Side-chain replacements in a nanobody designed against a lipocalin-like protein

The starting design is a 120-residue nanobody modelled against a strand-rich face and adjoining loops of a lipocalin-like domain-containing protein from Methylocystaceae. All structures and binding effects come from prediction and are plausible estimates, not measurements.

Target sequence: MFASHRACVSEIERQYADDQRRIAEKTVEADGSSRETSLETSGIERTGTNDVRYQATIWYHHGRVRTDLGKIETSHSFETRLQECKGAMLHMSGETGYTLSTFEPWKKSAP

Starting nanobody: DVQLVESGGGLVQAGGSLGLSCAASGTSIRHREMGWYRQAPGKQREMVATSVSPKYTNYADSAKGRFTISRDNAKNTVYLQMNSLKPEDTAVYYCNYNYYSRRSGEENYWGQGTQVTVSS

Predicted complex (target, then binder):
């Protein structure tokens, strides 16, 4: 696929930088909803002479104020990817998923 | 077959501490929202703490500042450290996780529970 092992690794390094730029601190919208993006990874790992591995999970954390219940409804979705350079060949796999809603007490902080 | 097994419950004096463990088998806890829930006699089951990753956790108001959820993916185990225990913390504590993916579908599993009794 790539011209060299180094070229394959450079593509993984580019993807890692892109994933890091996806991290976003929690924001709260006017309707009370909230969003946060986090990255779960051990980083880029050398697994052999010409073997490099990068596994990353991007989490999307959501909060919705349920005024009818006096609670915050929270849920999480994720994208996980595994990328491996075996020599100059990049192998990729991935999965998406989500958690079920959970609820926690919400205290209105502003009138 | 997925199995969650809680341990570490027991009798403890008010003000004391207790550590609970939940060992999972038949699945990895990675990418699963692991949680501790509790149910006292005559009450509904309530969330105590949850974790989707080592750094993203959530707590009920009654647990904040006293309880800490943590996970060890290598041991496939999730923990609940409970400090400054009160008699109102007396309950059966359950481990749970949930997970949904297109590949595996919906997974939502509960352990058998472990009794925590806090004497005054």
């Amino acid at each position: 696929m790539f011209a060299s092992h180094r070229a394959c690794v450079s593509e993984i390094e580019r993807q890692y930088a892109d994933d890091q730029r996806r991290i976003a601190e929690k924001t709260v919208e006017a309707d009370g909803s909230s969003r946060e993006t986090s990255l779960e990874t051990s980083g880029i790992e050398r697994t052999g002479t010409n073997d490099v591995r990068y596994q990353a999970t991007i989490w999307y954390h959501h909060g919705r104020v349920r005024t009818d219940l006096g609670k915050i409804e929270t849920s999480h979705s994720f994208e996980t990817r595994l990328q491996e350079c075996k020599g100059a060949m990049l192998h990729m796999s991935g999965e998406t998923g989500y958690t079920l809603s959970t609820f926690e007490p919400w205290k209105k902080s502003a009138p | 077959d997925v199995q969650l097994v809680e341990s570490g419950g027991g009798l403890v004096q008010a003000g004391g501490s207790l550590g609970l463990s939940c060992a999972a088998s038949g699945t990895s806890i990675r990418h699963r929202e692991m949680g501790w829930y509790r149910q006292a006699p005559g009450k509904q089951r309530e969330m105590v703490a949850t974790s989707v990753s080592p750094k993203y956790t959530n707590y009920a108001d009654s647990a904040k500042g006293r309880f800490t959820i943590s996970r060890d993916n290598a041991k496939n185990t999730v923990y609940l450290q409970m400090n400054s225990l009160k008699p109102e913390d007396t309950a059966v504590y359950y481990c749970n996780y949930n997970y949904y993916s297109r590949r595996s579908g919906e997974e939502n599993y509960w352990g058998q529970g472990t009794q925590v009794t806090v004497s005054s």

Numbering runs sequentially along each chain, and residues belong to the binder unless marked as the target's. CDR1 lies over target T57, F78 and T80, CDR2 meets target W59, H61 and H76, and CDR3 runs alongside target Y98 and L100. Framework M47 rests on target E104. Each mutant is built on and compared with the template, the best design so far.

The first mutant is E33L+S101G. E33 in CDR1 rests against target T99, and S101 in CDR3 only grazes target T96 and G97. With these replacements, the complex is predicted to hold about as well as before. L33 adds contact with target H76, G101 makes no lasting contact, and R32 gains a salt bridge to target E95. The new contacts bring no evident net gain, and the template is unchanged.

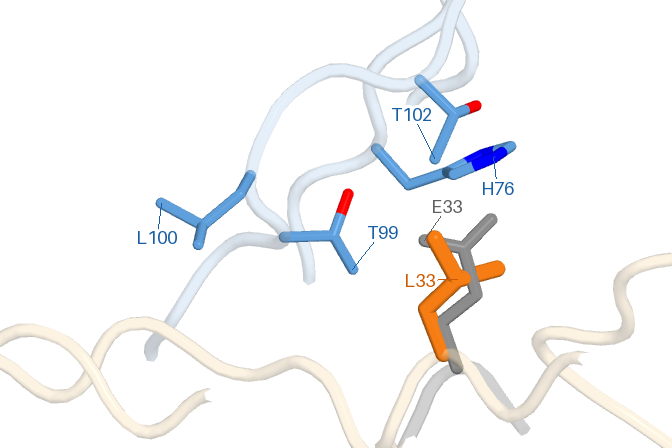
E33L beside target H76, T99, L100 and T102, with the old side chain gray, the new one orange and target residues blue. Only one of the repeated predictions is pictured each time, with dashes for its possible hydrogen bonds; the discussion ignores those that don't recur across predictions.

E33D+S101D places aspartate at the same positions, next to target T99 and target T96 and G97. Predicted target engagement is reduced. The model finds no reliable pose; a shorter acid may lose the contact with target T99, or the added charge may suit this acidic face poorly.

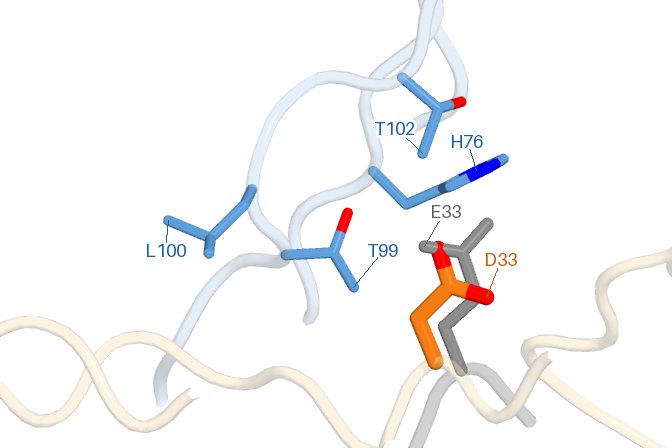
E33D with target H76, T99, L100 and T102.

Y56F+Y99D alters two tyrosines. Y56 in CDR2 hydrogen-bonds to target E36 and lies against it and target H61 and H76, while Y99 in CDR3 contacts target F78 and hydrogen-bonds to target E95. With both installed, the binder is expected to be inferior. Its placement is uncertain, but losing the hydroxyl at 56 or trading a ring for an acid near target E95 could be responsible.

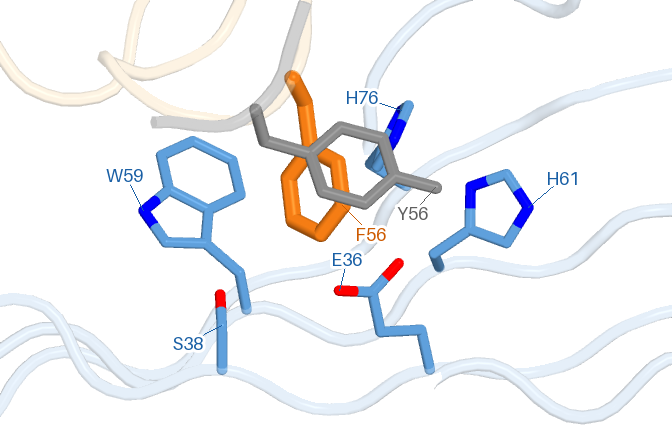
Y56F among target E36, W59, H61 and H76.

E33Y+Y56H replaces the glutamate on target T99 and the tyrosine bonded to target E36. Owing to this pair, the modelled complex weakens. No dependable arrangement emerges. Tyrosine may crowd position 33, and histidine may be too short to reach the target carboxylate.

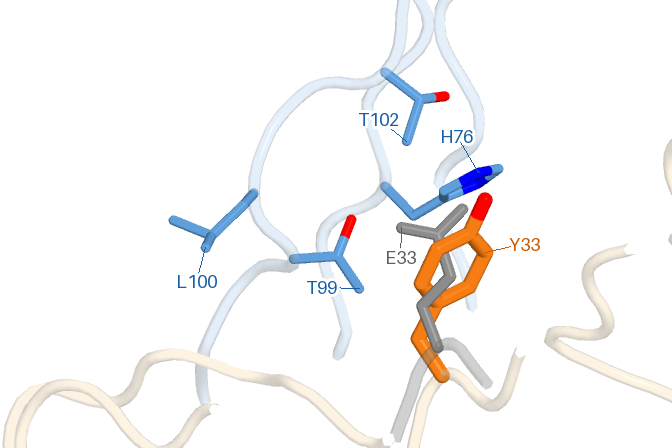
E33Y near target H76, T99 and L100.

Y56I+N98G changes the same tyrosine along with N98 in CDR3, which touches target L100 and hydrogen-bonds to its backbone. The predicted effect is poorer engagement. The binder cannot be placed with confidence, plausibly because neither new side chain can supply its predecessor's hydrogen bond.

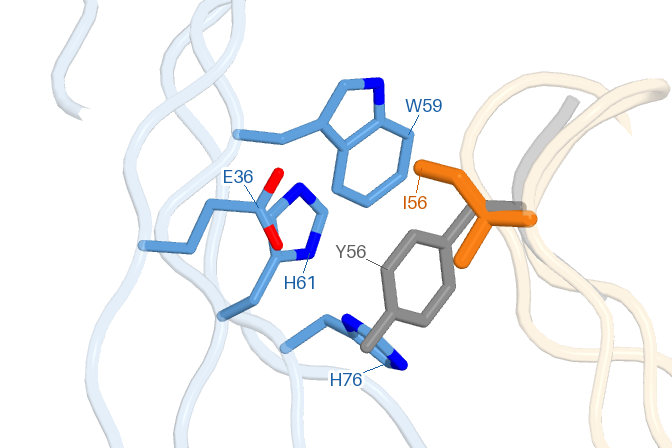
Y56I with target E36, W59, H61 and H76.

S28T+H31Y lies within CDR1. S28 has no persistent contact, whereas H31 hydrogen-bonds to target T57 and sits against target T57, F78 and T80. The result is expected to be an equivalent binder. T28 stays free, and Y31 extends to target W59 while moving the hydrogen bond to target T80. This patch seems to accommodate a larger ring, but the template stays as it is.

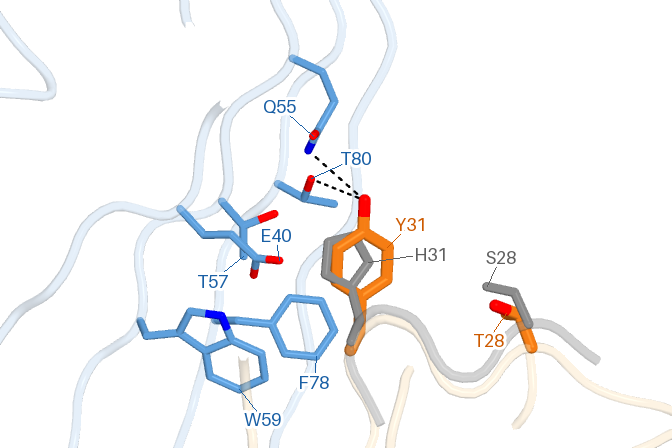
S28T+H31Y with target Q55, T57, W59, F78 and T80.

Y99N+Y100W changes neighbors in CDR3. Y99 meets target F78 and E95, and Y100 lies against target Y98, pairing with it backbone to backbone. These replacements are predicted to weaken the complex, and the pose becomes unreliable. Asparagine gives up aromatic packing, while the bulk of tryptophan might disturb the backbone pairing.

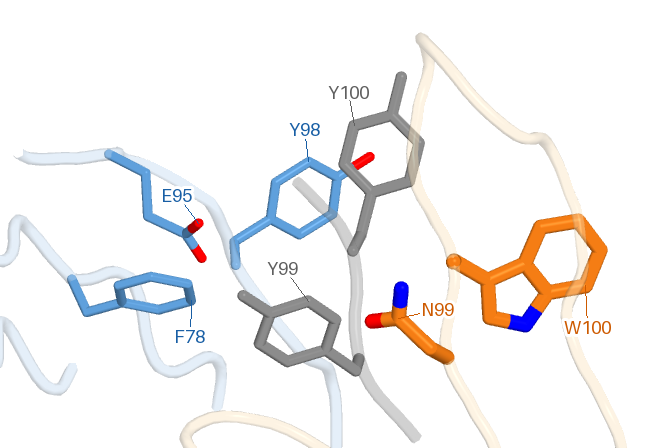
Y99N+Y100W beside target F78, E95 and Y98.

N58D+N98V removes the CDR2 amide bonded to target E104 and the CDR3 amide bonded to the target L100 backbone. Computed engagement falls below that of the template, with no well-defined pose. Aspartate would probably repel target E104, and valine has no polar group to offer the backbone.

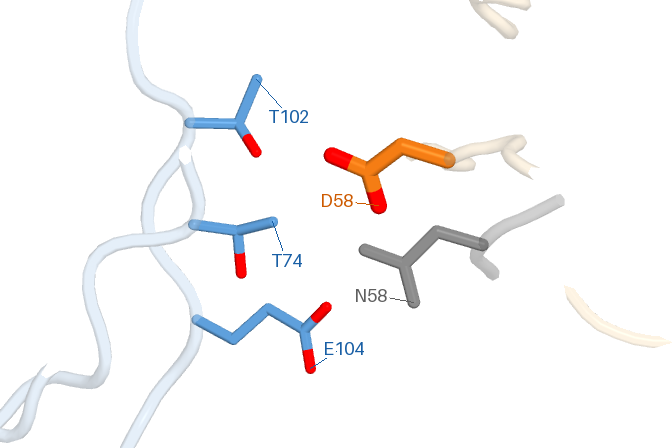
N58D near target T74, T102 and E104.

N98Q+R103M lengthens the amide on target L100 and replaces a CDR3 arginine that has no stable contact. This mutant is predicted to be an inferior binder. No trustworthy pose is available to explain why, although glutamine may overshoot the backbone site that asparagine reaches.

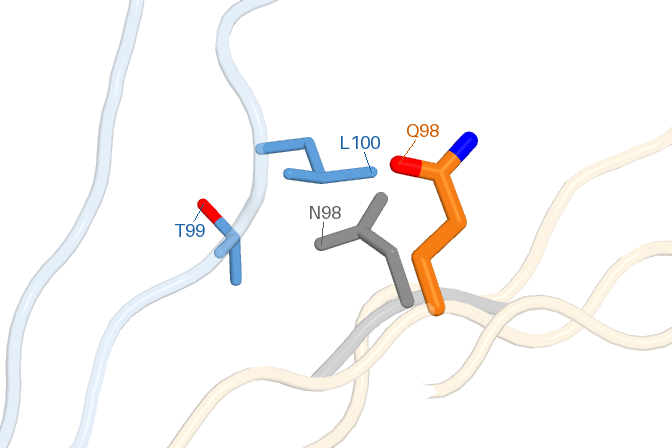
N98Q beside target T99 and L100.

H31Y+E33R changes the histidine on target T57, F78 and T80 and the glutamate on target T99. Owing to the combination, predicted binding weakens, and the binder's position is left unresolved. Because Y31 is tolerated alongside T28, suspicion falls on R33, whose length or charge may not suit the site.

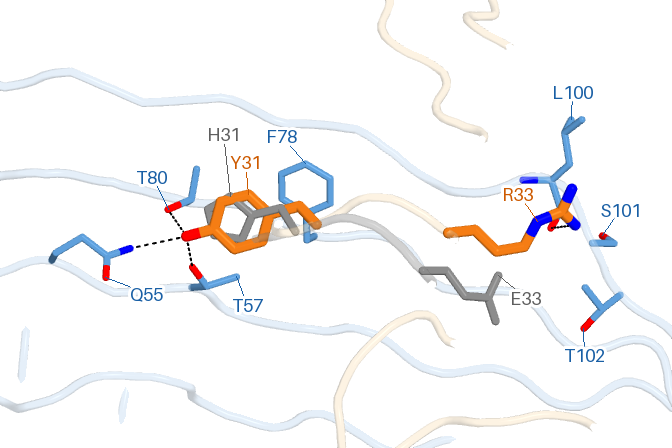
H31Y+E33R with target T57, F78, T80, L100 and T102.

E33L+N58R replaces the glutamate on target T99 and the asparagine bonded to target E104. Predicted engagement improves, and this mutant becomes the template. L33 touches target H76 and T99, and R58 forms a salt bridge with target E104 despite the nearby positive charge of target K26. Since E33L+S101G is neutral, the salt bridge is the likelier source of the gain, though neither replacement is tested alone.

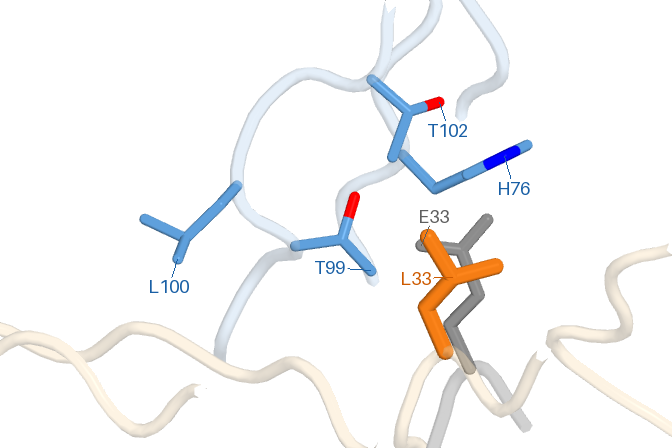
E33L with target H76, T99, L100 and T102.

H31R+V52I follows. In this template, H31 contacts target T57, W59, F78 and T80, retaining its hydrogen bond to target T57, and V52 in CDR2 sits against target W59 and H76. With the pair installed, the binder is expected to be inferior. Both new side chains keep the same neighbors, but the hydrogen bond at 31 disappears, as does one from R30 to target Q55. Those losses or crowding by isoleucine could contribute.

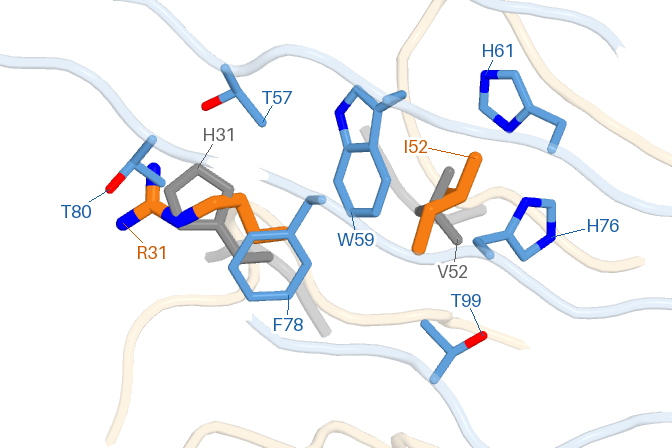
H31R+V52I with target T57, W59, H76, F78 and T80.

H31R+E106P combines the same histidine replacement with a change to E106, a CDR3 residue touching target L100. The complex is predicted to strengthen greatly, and this mutant becomes the template. R31 covers target T57, W59, F78 and T80, and P106 remains on target L100. The contacts do not explain the gain, since the hydrogen bonds from positions 30, 31 and 99 are lost. Proline may stiffen CDR3 or remove an unfavorable charge. The contrast with H31R+V52I suggests that the partner replacement matters, without establishing what R31 contributes.

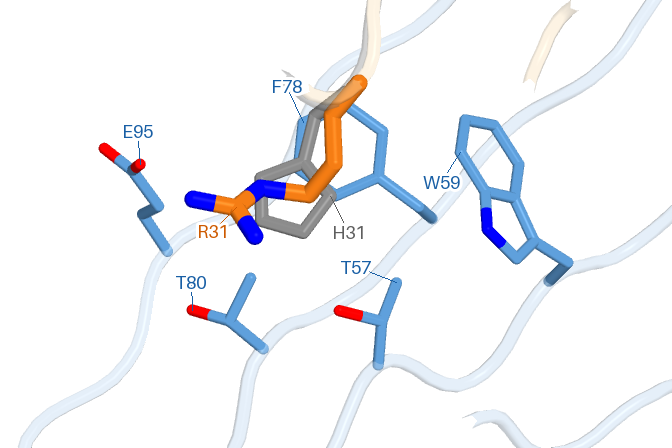
H31R against target T57, W59, F78 and T80.

R58H+N98Y replaces the arginine paired with target E104 and the asparagine bonded to the target L100 backbone. Modelled engagement drops sharply. H58 touches target T74 and hydrogen-bonds to target E104, but the salt bridge is gone. Y98 contacts target T99 and L100 without the backbone bond. Although L33 gains contact with target L100, Y100, P106 and N108 all lose it, suggesting that the larger ring displaces CDR3.

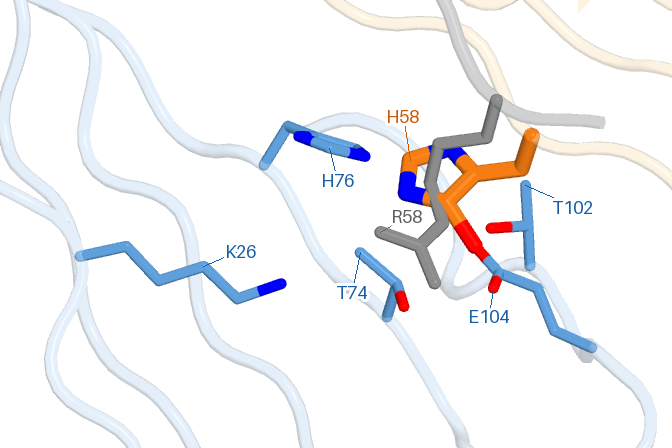
R58H among target K26, T74, H76 and E104.

Y59E+N98T changes a CDR2 tyrosine with no regular target contact and, again, the asparagine on target L100. The expected result is a far inferior binder. E59 remains unengaged, and T98 touches target L100 without bonding to its backbone. Y99 loses contact with target G97, and Y100 with target L100. The missing bond may loosen CDR3, although an indirect effect of E59 cannot be excluded.

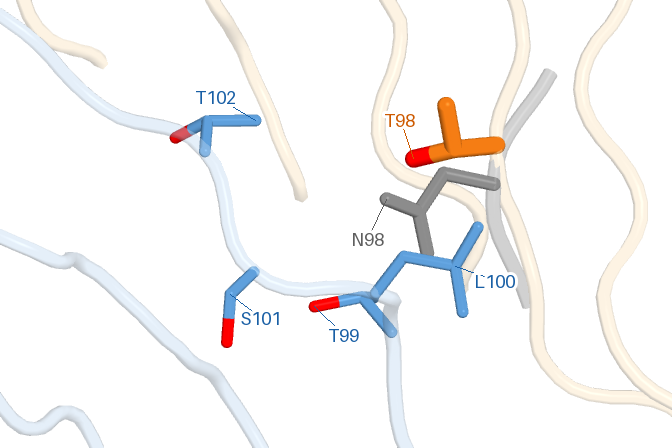
N98T beside target T99, L100 and T102.

V52L+Y99R replaces the valine on target W59 and H76 and the tyrosine that now lies on target F78 and G97. Owing to these changes, the predicted complex weakens greatly, and no credible pose remains. Leucine may be too large at 52, or arginine a poor substitute for the ring at 99.

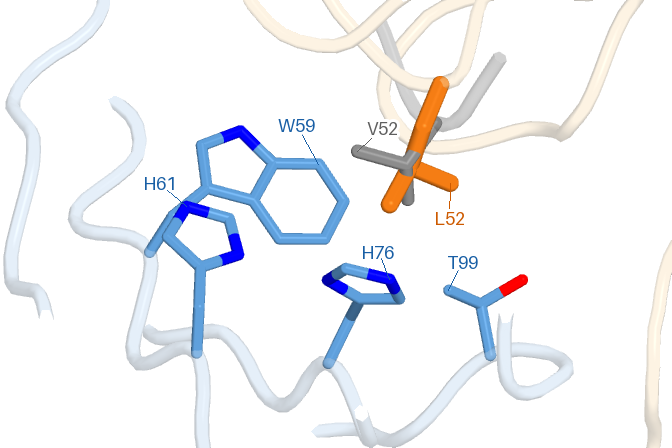
V52L with target W59, H61, H76 and T99.

R31Y+Y56S changes the arginine across target T57, W59, F78 and T80 and the tyrosine spanning target E36, H61 and H76. Predicted engagement is reduced. Y31 keeps the packing and hydrogen-bonds to target Q55 and T80, whereas S56 only brushes target S38 and H61. R58 gains contact with target T74, and N108 leaves target L100. The lost ring and hydrogen bond at 56 probably outweigh the additions at 31.

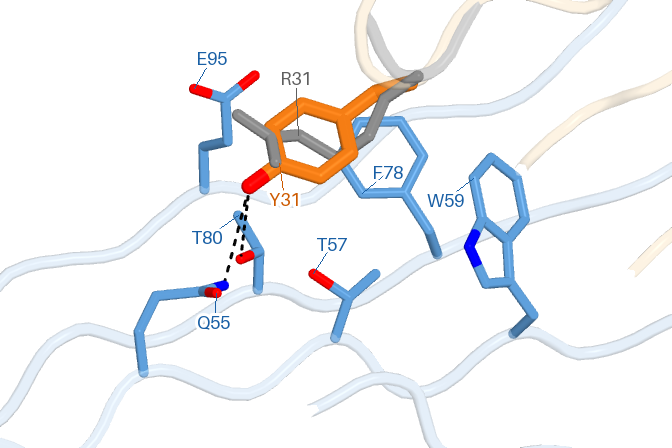
R31Y with target Q55, T57, W59, F78 and T80.

The best design overall carries H31R+E33L+N58R+E106P. It is predicted to bind far better than the starting nanobody, with moderate confidence in the modelled interface.

Final nanobody: DVQLVESGGGLVQAGGSLGLSCAASGTSIRRRLMGWYRQAPGKQREMVATSVSPKYTRYADSAKGRFTISRDNAKNTVYLQMNSLKPEDTAVYYCNYNYYSRRSGPENYWGQGTQVTVSS

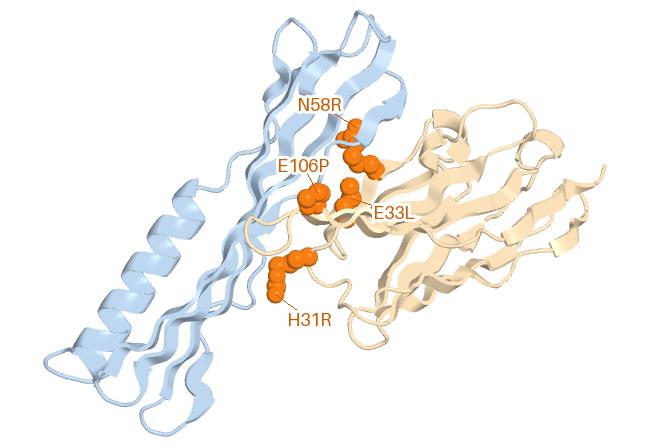
The final complex, with the target pale blue, the binder pale orange and side chains that differ from the start as orange spheres.

Because all replacements come in pairs, preferences at single positions remain inferences. The predictions favor a large side chain at 31 over target T57, W59, F78 and T80, where arginine, histidine and tyrosine can each fit. They favor leucine at 33 against target H76 and T99, and compact valine at 52 against target W59 and H76. Acidic target residues are met by polar partners: S53 for target E40, Y56 for target E36 and R58 for target E104, on which M47 also rests. In CDR3, the favored arrangement has N98 bonded to the target L100 backbone, aromatic Y99 on target F78 and G97, and Y100 paired with target Y98, while Y100, P106 and N108 gather around target L100.

The predictions argue against replacing N98, Y56 or Y99, since every mutant that does so fares worse. More tentatively, they disfavor enlarging V52, placing aspartate, tyrosine or arginine at 33, and putting an acid opposite target E104.